The target was an IS200/IS605 family transposase from Bacteroidota.

Target sequence: MSYVKIWVHIVWATKRRQRTLTAGVRRELISHIKHNARQKRIVLDCLNGHDDHLHALIRPQPEQSISKVVQLLKGESAHWANEQKTIPHKLEWAKGYFAISVSESGVKQIRAYIAKQEEHHQRKTFAQEYTEFIDRFGFVRIADEAGTPV

Starting binder sequence: DDDDYLEMILHVNEKEKELRLIISKKDKNGKVKKEIEFIEKVEKGIMKKAFKIAEIGIAGPDEIDEELS

Backbone model:
């Protein structure tokens, strides 16, 4: 017996990592995003985050591109949040997002990771994290559609 | 363009013990303008490493996009 489901872990952050997602704001925003996802037939398994970012676990339908799903969730949520009197700061998302493909066997681990976001959110400076990421993984600066420095 | 965005996709191949990171700069319609791909073999703890990459990716998406510029 063989079956496959496509799961994607999506992460996106506020512009410049501004800490606009206070606990109350975050709860309202998450509730709204879940409702919006249901209306748009986006299978959103879980959604959680912290003061400056959100993690979503989605199961896209065959006709849904990841970029379109992210556009629908991010764009609408920022617009909605900025219309709410209970949300005092303008919400802007950083451009871009991070996506991780998830096998069915990994879904439980991802759910646990997303549920524990406050415990996992320990910031290093951007310079420290960026340098460690690039050097340790062997990733290079991403100018390689112009890949060598010009 | 000012509507371009950065997409970072990490493929985790547990069987082959391989991470593949694809970073694309896309226009507002989703068309790829620039793309780079990295491959790394990870003998142990591939999921732990994948989570660490996710943490770094959210730390500075604007700064990563600026490096592409």
């Amino acid at each position: 017996m063989s079956y496959v489901k496509i799961w994607v872990h999506i992460v996106w952050a506020t512009k410049r990592r501004q800490r606009t997602l206070t606990a109350g704001v975050r709860r309202e925003l998450i509730s709204h995003i879940k409702h919006n996802a249901r209306q748009k037939r986006i299978v959103l398994d879980c959604l959680n985050g912290h003061d400056d970012h959100l993690h979503a676990l989605i199961r896209p339908q065959p006709e849904q591109s990841i970029s379109k799903v992210v556009q629908l969730l991010k764009g609408e949520s920022a617009h909605w949040a900025n219309e709410q009197k209970t949300i005092p700061h303008k919400l802007e998302w950083a451009k871009g997002y991070f996506a991780i493909s998830v096998s069915e066997s990994g879904v439980k681990q991802i759910r646990a990771y997303i549920a524990k976001q406050e415990e996992h959110h320990q910031r290093k400076t951007f310079a420290q994290e960026y340098t460690e990421f690039i050097d340790r993984f062997g990733f290079v600066r991403i100018a390689d559609e112009a890949g060598t420095p010009v | 363009d000012d509507d371009d965005y950065l997409e970072m996709i990490l493929h985790v191949n547990e069987k082959e013990k391989e991470l593949r990171l694809i970073i694309s700069k896309k226009d507002k319609n989703g068309k790829v303008k620039k793309e780079i791909e990295f491959i790394e073999k990870v003998e142990k703890g591939i999921m732990k490493k994948a989570f660490k990459i996710a943490e770094i990716g959210i730390a500075g998406p604007d700064e990563i996009d600026e490096e592409l510029s």

All structures and binding outcomes here were computed predictions, with no experiment behind them.

## Design 1: positions 7, 40 and 63

The form of the binder with glutamate 7 to isoleucine, glutamate 40 to isoleucine and glutamate 63 to aspartate was predicted to grip the target less tightly than the start. Neither binder could be placed reliably on the target, so contacts offered no explanation. The start remained the running best.

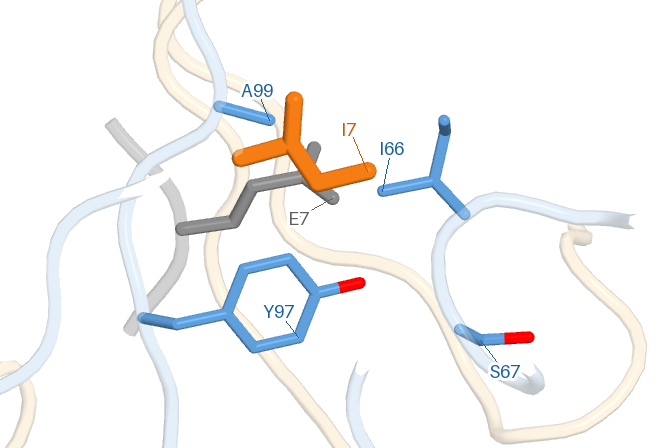
Glutamate 7 to isoleucine, with the old side chain gray, the new one orange, and target Ile66, Ser67, Tyr97 and Ala99 blue. Throughout, dashed lines are the polar contacts of just the one model drawn; the text follows the consensus of the predictions, so the two can differ.

## Design 2: positions 7, 40 and 59

In simulations of the complex, the variant with glutamate 7 to tryptophan, glutamate 40 to tryptophan and alanine 59 to glutamate was predicted to bind less favorably than the running best. Its placement was also uncertain, leaving the cause unknown.

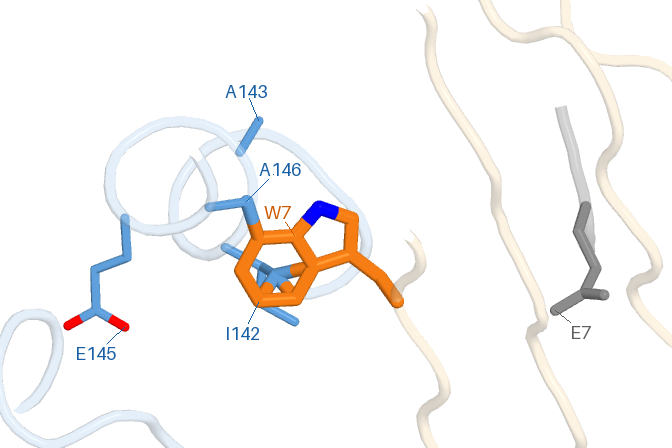
Glutamate 7 to tryptophan, with the old binder laid onto the new pose, near target Ile142, Ala143, Glu145 and Ala146.

## Design 3: positions 40, 52 and 57

With glutamate 40 to alanine, lysine 52 to glutamate and glycine 57 to alanine, predicted binding strength was far higher, and this became the running best.

The binder now had a well-defined position. Its Ala40, in the third strand, rested against target Phe139. In its helix, Ala57 packed against target Phe98, while Glu52 only grazed target Phe137. A small nonpolar residue plausibly suited Phe139 better than a charged or bulky one, and alanine generally stabilizes a helix more than glycine, but no single replacement could be credited.

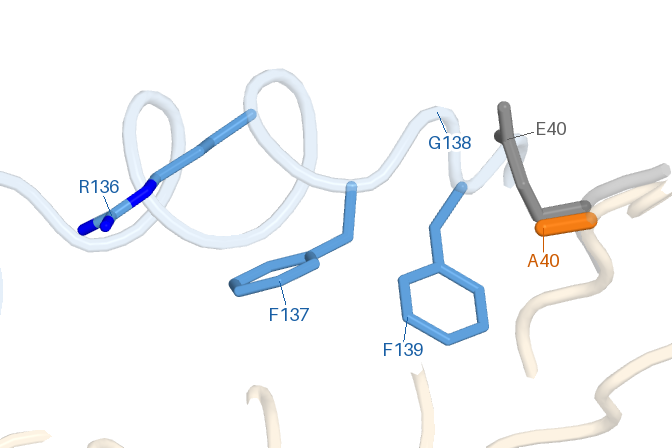
Glutamate 40 to alanine, beside target Arg136, Phe137, Gly138 and Phe139.

## Design 4: positions 36, 60 and 61

When isoleucine 36 to arginine, glycine 60 to leucine and proline 61 to glutamine were introduced, the modelled complex was tighter. All three were carried forward in the new running best.

Binder Arg36 hydrogen-bonded to target Tyr130, where isoleucine had only packed, although it brought a like charge near target Arg141. In the helix, glycine and proline had hardly reached the target. Now Leu60 lay against target Gln128 and Phe133, and Gln61 hydrogen-bonded to the backbone of target Gly96. Removing two helix-breaking residues may also have steadied this segment.

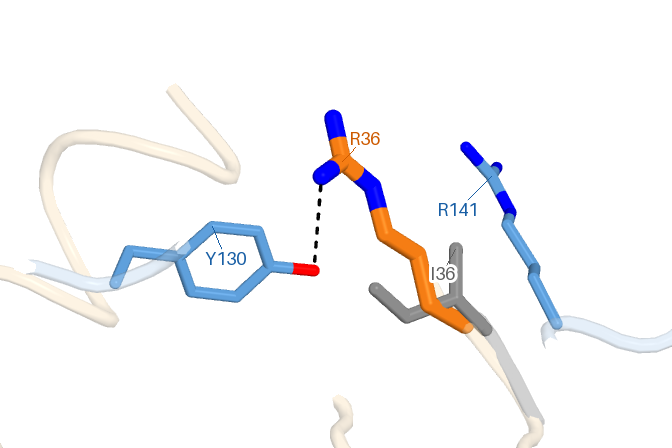
Isoleucine 36 to arginine, beside target Tyr130 and Arg141.

## Design 5: positions 7, 60 and 67

Under glutamate 7 to valine, leucine 60 to alanine and glutamate 67 to proline, the predicted affinity moved downward. In the binder's first strand, Val7 could not keep glutamate's hydrogen bond to target Tyr97. Binder Ala60 met target Phe126 in place of Gln128 and Phe133. Binder Pro67 still touched target Tyr130 but may have strained the helix.

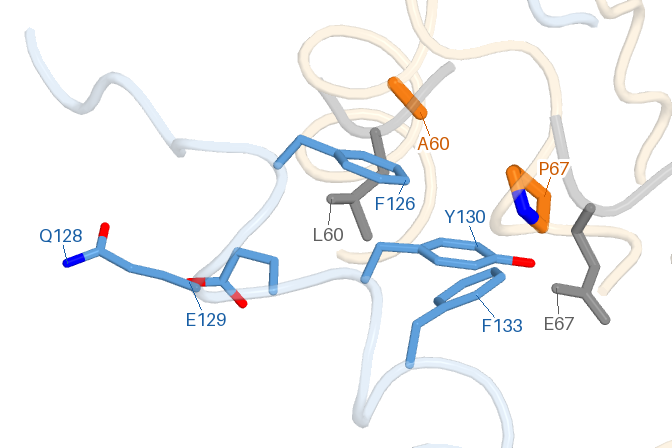
Leucine 60 to alanine and glutamate 67 to proline, near target Phe126, Gln128, Tyr130 and Phe133.

## Design 6: positions 14, 20 and 38

The form with glutamate 14 to arginine, arginine 20 to asparagine and phenylalanine 38 to isoleucine was predicted to hold the target less tightly than the running best. Binder Phe38 had spanned target Ile134, Phe139, Val140 and Arg141, whereas isoleucine reached Phe137 and Phe139. Losing the broad ring was a plausible cost. Binder loop residue 14 moved its hydrogen bond from target Ser105 to Gln109, and position 20 had scarcely touched the target.

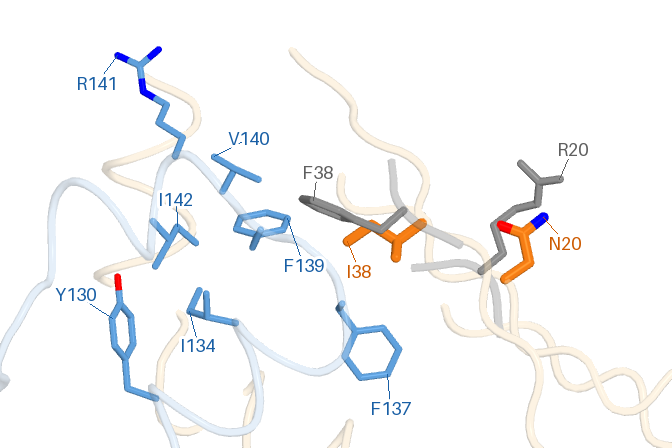
Phenylalanine 38 to isoleucine and arginine 20 to asparagine, near target Ile134, Phe137, Phe139 and Ile142.

## Design 7: positions 26, 39 and 57

In simulations, the variant with lysine 26 to asparagine, isoleucine 39 to glutamate and alanine 57 to valine was predicted to bind less favorably than the running best. The contacts explained little, since binder position 26 lay off the interface and the other two kept their partners. Binder Leu21 did lose target Phe98, perhaps because the branched Val57 crowded that ring.

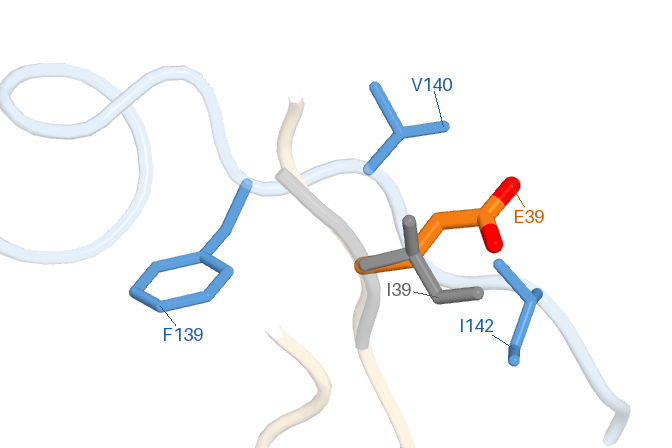
Isoleucine 39 to glutamate, beside target Phe139, Val140 and Ile142.

## Design 8: positions 38, 49 and 61

With phenylalanine 38 to valine, lysine 49 to serine and glutamine 61 to asparagine, computed binding strength was lower than for the running best. Each side chain became smaller. Binder Val38 no longer reached target Ile134, Val140 or Arg141, Ser49 gave up target Phe137, and Asn61 lost the hydrogen bond to target Gly96. The whole binder shifted, and its Val12 lost backbone pairing with target Ser101.

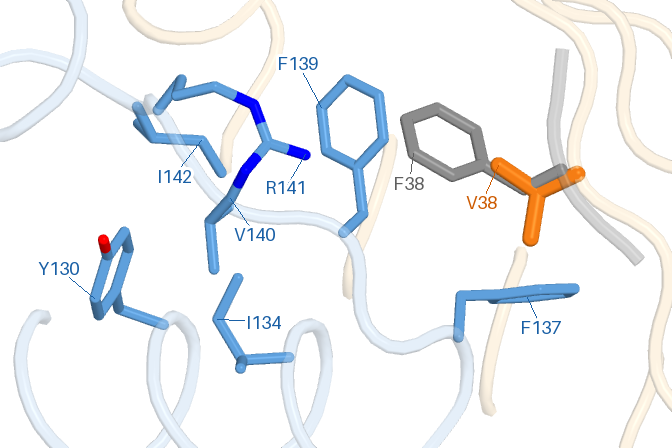
Phenylalanine 38 to valine, near target Ile134, Phe137, Phe139 and Arg141.

## Design 9: positions 6, 19 and 56

When leucine 6 to glutamate, leucine 19 to tyrosine and isoleucine 56 to methionine were introduced, the predicted complex was far weaker. The replaced residues did not show why: binder Glu6 kept its backbone bond to target Tyr97, Tyr19 packed against target Phe139, and Met56 added target Phe126. Elsewhere, binder Leu21, Arg36 and Ala50 lost interactions with target Phe98, Tyr130 and Ile100, respectively, suggesting that the new side chains disturbed their neighbors' fit.

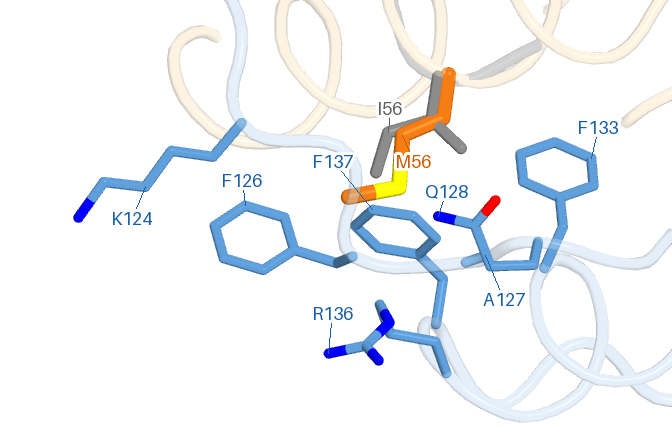
Isoleucine 56 to methionine, near target Phe126, Phe133, Arg136 and Phe137.

## Design 10: positions 38, 51 and 52

Under phenylalanine 38 to tryptophan, phenylalanine 51 to tyrosine and glutamate 52 to phenylalanine, the computed affinity fell steeply. In the running best, binder Glu52 formed a salt bridge with target Arg136, which phenylalanine could not supply. Binder Tyr51 gained a hydrogen bond to the backbone of target Ile110 but lost target His9 and Ile100, and binder Trp38 lost target Ile134. The larger rings apparently fitted less well, though their effect could not be separated from the missing charge.

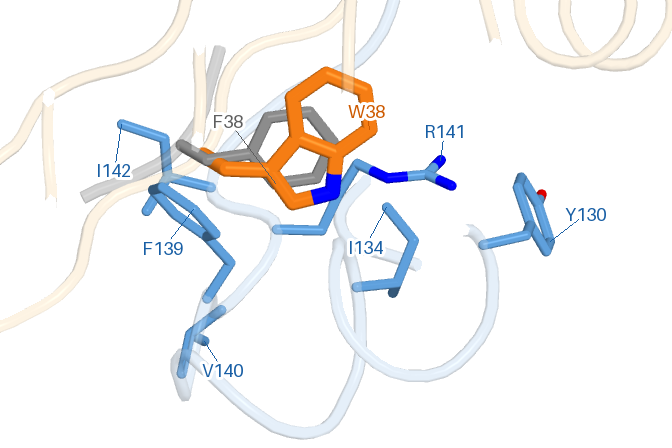
Phenylalanine 38 to tryptophan, near target Ile134, Phe139, Val140 and Arg141.

## Design 11: positions 36, 39 and 57

The form with arginine 36 to isoleucine, isoleucine 39 to valine and alanine 57 to glycine was predicted to grip about as tightly as the running best, which stayed unchanged. Binder Val39 preserved the backbone bond to target Val140 and the packing against target Ile142. Binder Ile36 lacked the hydrogen bond to target Tyr130, and Gly57 only brushed target Phe98 and Phe133. Both restored starting residues, suggesting that neither Arg36 nor Ala57 was essential to the earlier gains.

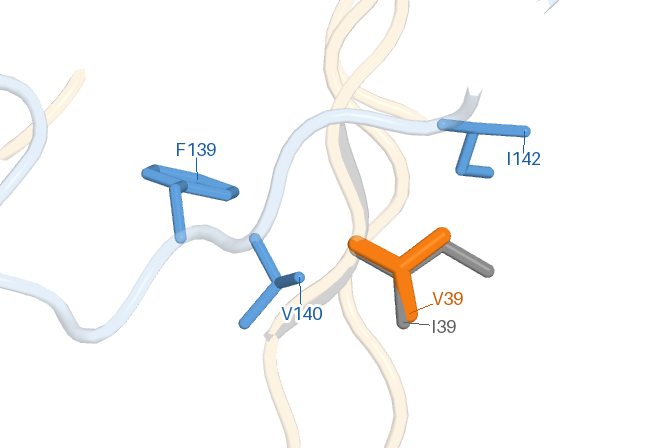
Isoleucine 39 to valine, beside target Phe139, Val140 and Ile142.

## Design 12: positions 2, 52 and 55

In simulations, the variant with aspartate 2 to tyrosine, glutamate 52 to tryptophan and glutamate 55 to threonine was predicted to bind far less favorably than the running best. Binder Trp52 lost the salt bridge to target Arg136 and found no lasting partner, while the shorter Thr55 lost the hydrogen bond to target Tyr113. Binder Tyr2 retained its backbone bond to target Lys95, making the helix replacements the likelier causes.

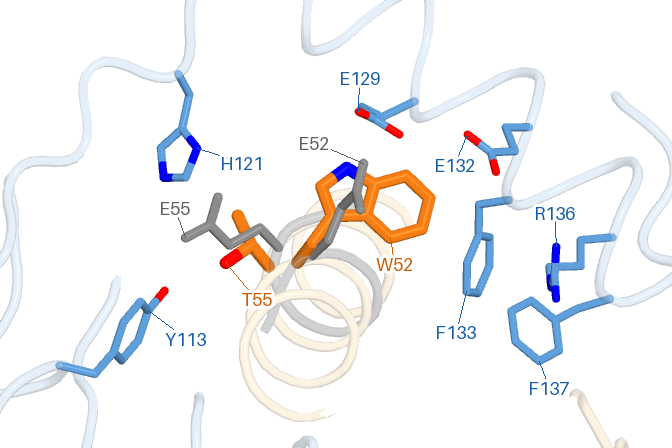
Glutamate 55 to threonine and glutamate 52 to tryptophan, near target Tyr113, His121, Arg136 and Phe137.

## Design 13: positions 3, 50 and 55

With aspartate 3 to glutamine, alanine 50 to leucine and glutamate 55 to glutamine, predicted binding strength was far below that of the running best. Binder Gln55 lost the hydrogen bond to target Tyr113 despite matching glutamate in size, suggesting that the hydroxyl preferred a charged acceptor. Binder Leu50 still met target Ile100, but its bulk may have contributed to binder Val12 parting from target Val102. Binder position 3 remained marginal.

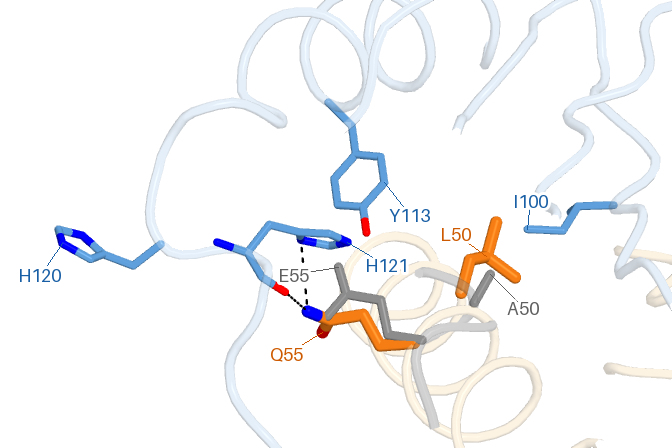
Glutamate 55 to glutamine and alanine 50 to leucine, near target Ile100, Tyr113, His120 and His121.

## Design 14: positions 37, 56 and 63

When glutamate 37 to lysine, isoleucine 56 to valine and glutamate 63 to aspartate were introduced, the modelled complex was about as tight, and the running best stood. Binder position 37 paired with target Ile142 through its backbone, probably explaining why charge reversal was tolerated. Binder Val56 lost target Arg136 but still covered Phe133 and Phe137, and binder position 63 stayed at the fringe.

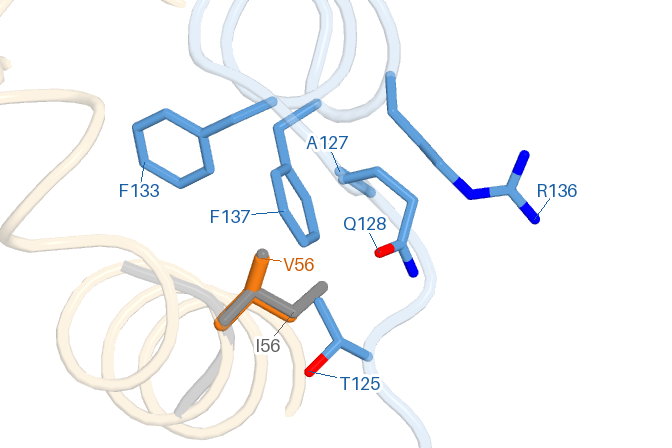
Isoleucine 56 to valine, near target Phe133, Arg136 and Phe137.

## Design 15: positions 8, 9 and 36

Under methionine 8 to leucine, isoleucine 9 to phenylalanine and arginine 36 to histidine, the predicted affinity dropped sharply. Local contacts did not account for this. Binder Leu8 kept its partners, Phe9 gained packing against target Ile66, Ala99 and Ser101, and His36 hydrogen-bonded to target Tyr130 and Arg141. The cost may have lain elsewhere, as binder Leu10, Leu21 and Ala50 lost target Phe139, Phe98 and Ile100, respectively.

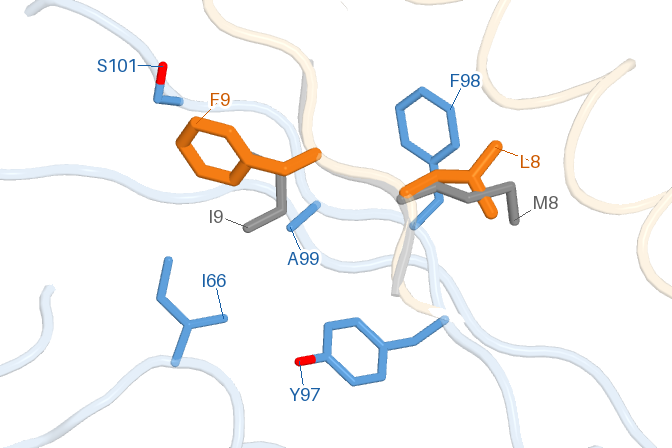
Methionine 8 to leucine and isoleucine 9 to phenylalanine, near target Ile66, Phe98, Ala99 and Ser101.

## Design 16: positions 2, 10 and 39

The form with aspartate 2 to glutamate, leucine 10 to alanine and isoleucine 39 to valine was predicted to grip far less tightly than the running best. Binder positions 2 and 39 kept their contacts, and Val39 had been tolerated in design 11, so suspicion fell on Ala10. It still paired with target Ala99 and Ser101 and touched target Phe98 and Ile100, but no longer reached Phe139, probably leaving this hydrophobic cluster underfilled.

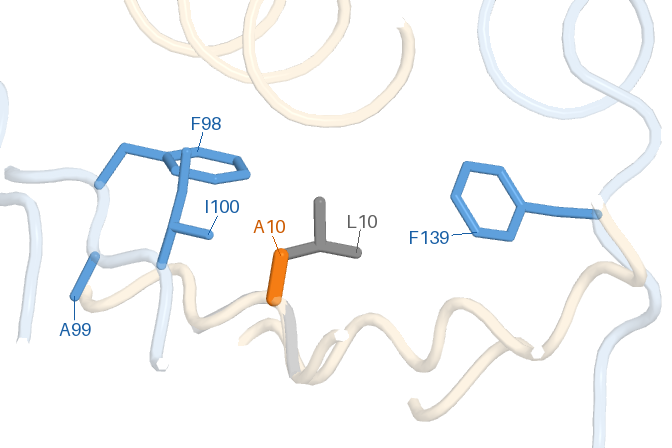
Leucine 10 to alanine, beside target Phe98, Ala99, Ile100 and Phe139.

## Design 17: positions 11, 26 and 60

In simulations, the variant with histidine 11 to phenylalanine, lysine 26 to arginine and leucine 60 to isoleucine was predicted to bind about as favorably as the running best and was not carried forward. Binder Phe11 still lay against target Ser101, Ile60 retained target Gln128 and Phe133, and binder position 26 stayed off the interface. Binder Val12 lost its pairing with target Ser101, and Ala50 its contact with target Ile100, so those losses alone probably did not explain earlier declines.

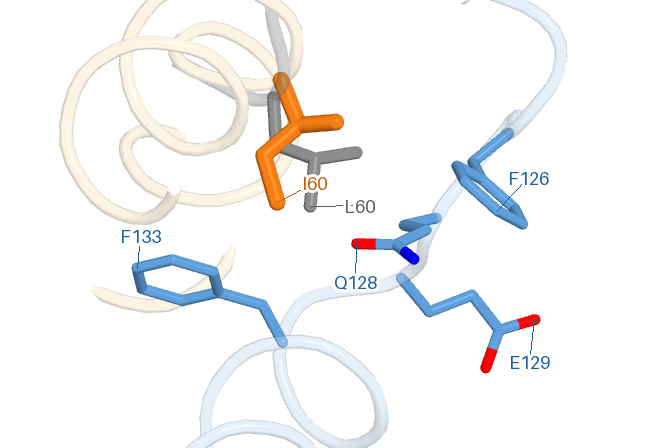
Leucine 60 to isoleucine, near target Phe126, Gln128, Glu129 and Phe133.

## What the predictions favored

The overall best was design 4, predicted to bind far better than the start, with a confidently modelled interface. It carried Ala40, Glu52 and Ala57 from design 3, together with Arg36, Leu60 and Gln61.

Final binder sequence: DDDDYLEMILHVNEKEKELRLIISKKDKNGKVKKEREFIAKVEKGIMKKAFEIAEIAIALQDEIDEELS

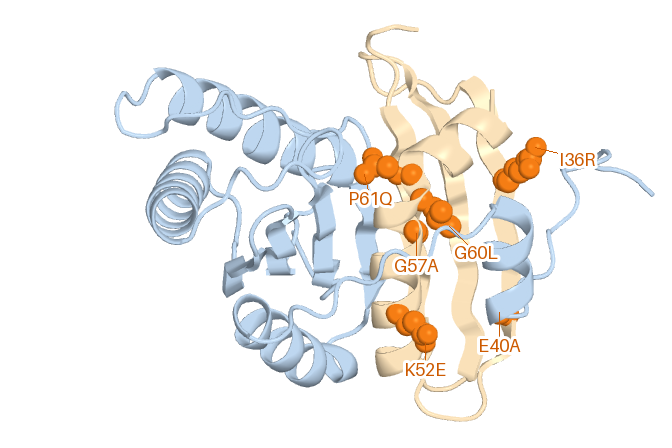
The whole final complex, with the target pale blue, the binder pale orange, and side chains that differ from the start as orange spheres.

The predictions favored a binder that paired backbones with two stretches of the target. Binder residues 6, 8, 10 and 12 ran along target Tyr97 to Ser101, and binder residues 37 and 39 along target Val140 to Ile142. Nonpolar side chains, including binder Leu10, Leu21, Ile53 and Ile56, covered target Phe98, Phe133, Phe137 and Phe139. The favored binder had phenylalanine at 38 and 51, small residues at 40, 50 and 57, and leucine or isoleucine at 60. Its polar anchors were Glu52 for target Arg136, Glu55 for target Tyr113, and possibly Glu7 and Gln61 for target Tyr97 and Gly96.

Because replacements came in groups, each preference remained an inference. On that basis, the predictions argued against removing the binder's glutamates at 52 and 55, shrinking Leu10, resizing Phe38, or adding bulk at 9, 19 and 50, even where the larger side chain made new contacts.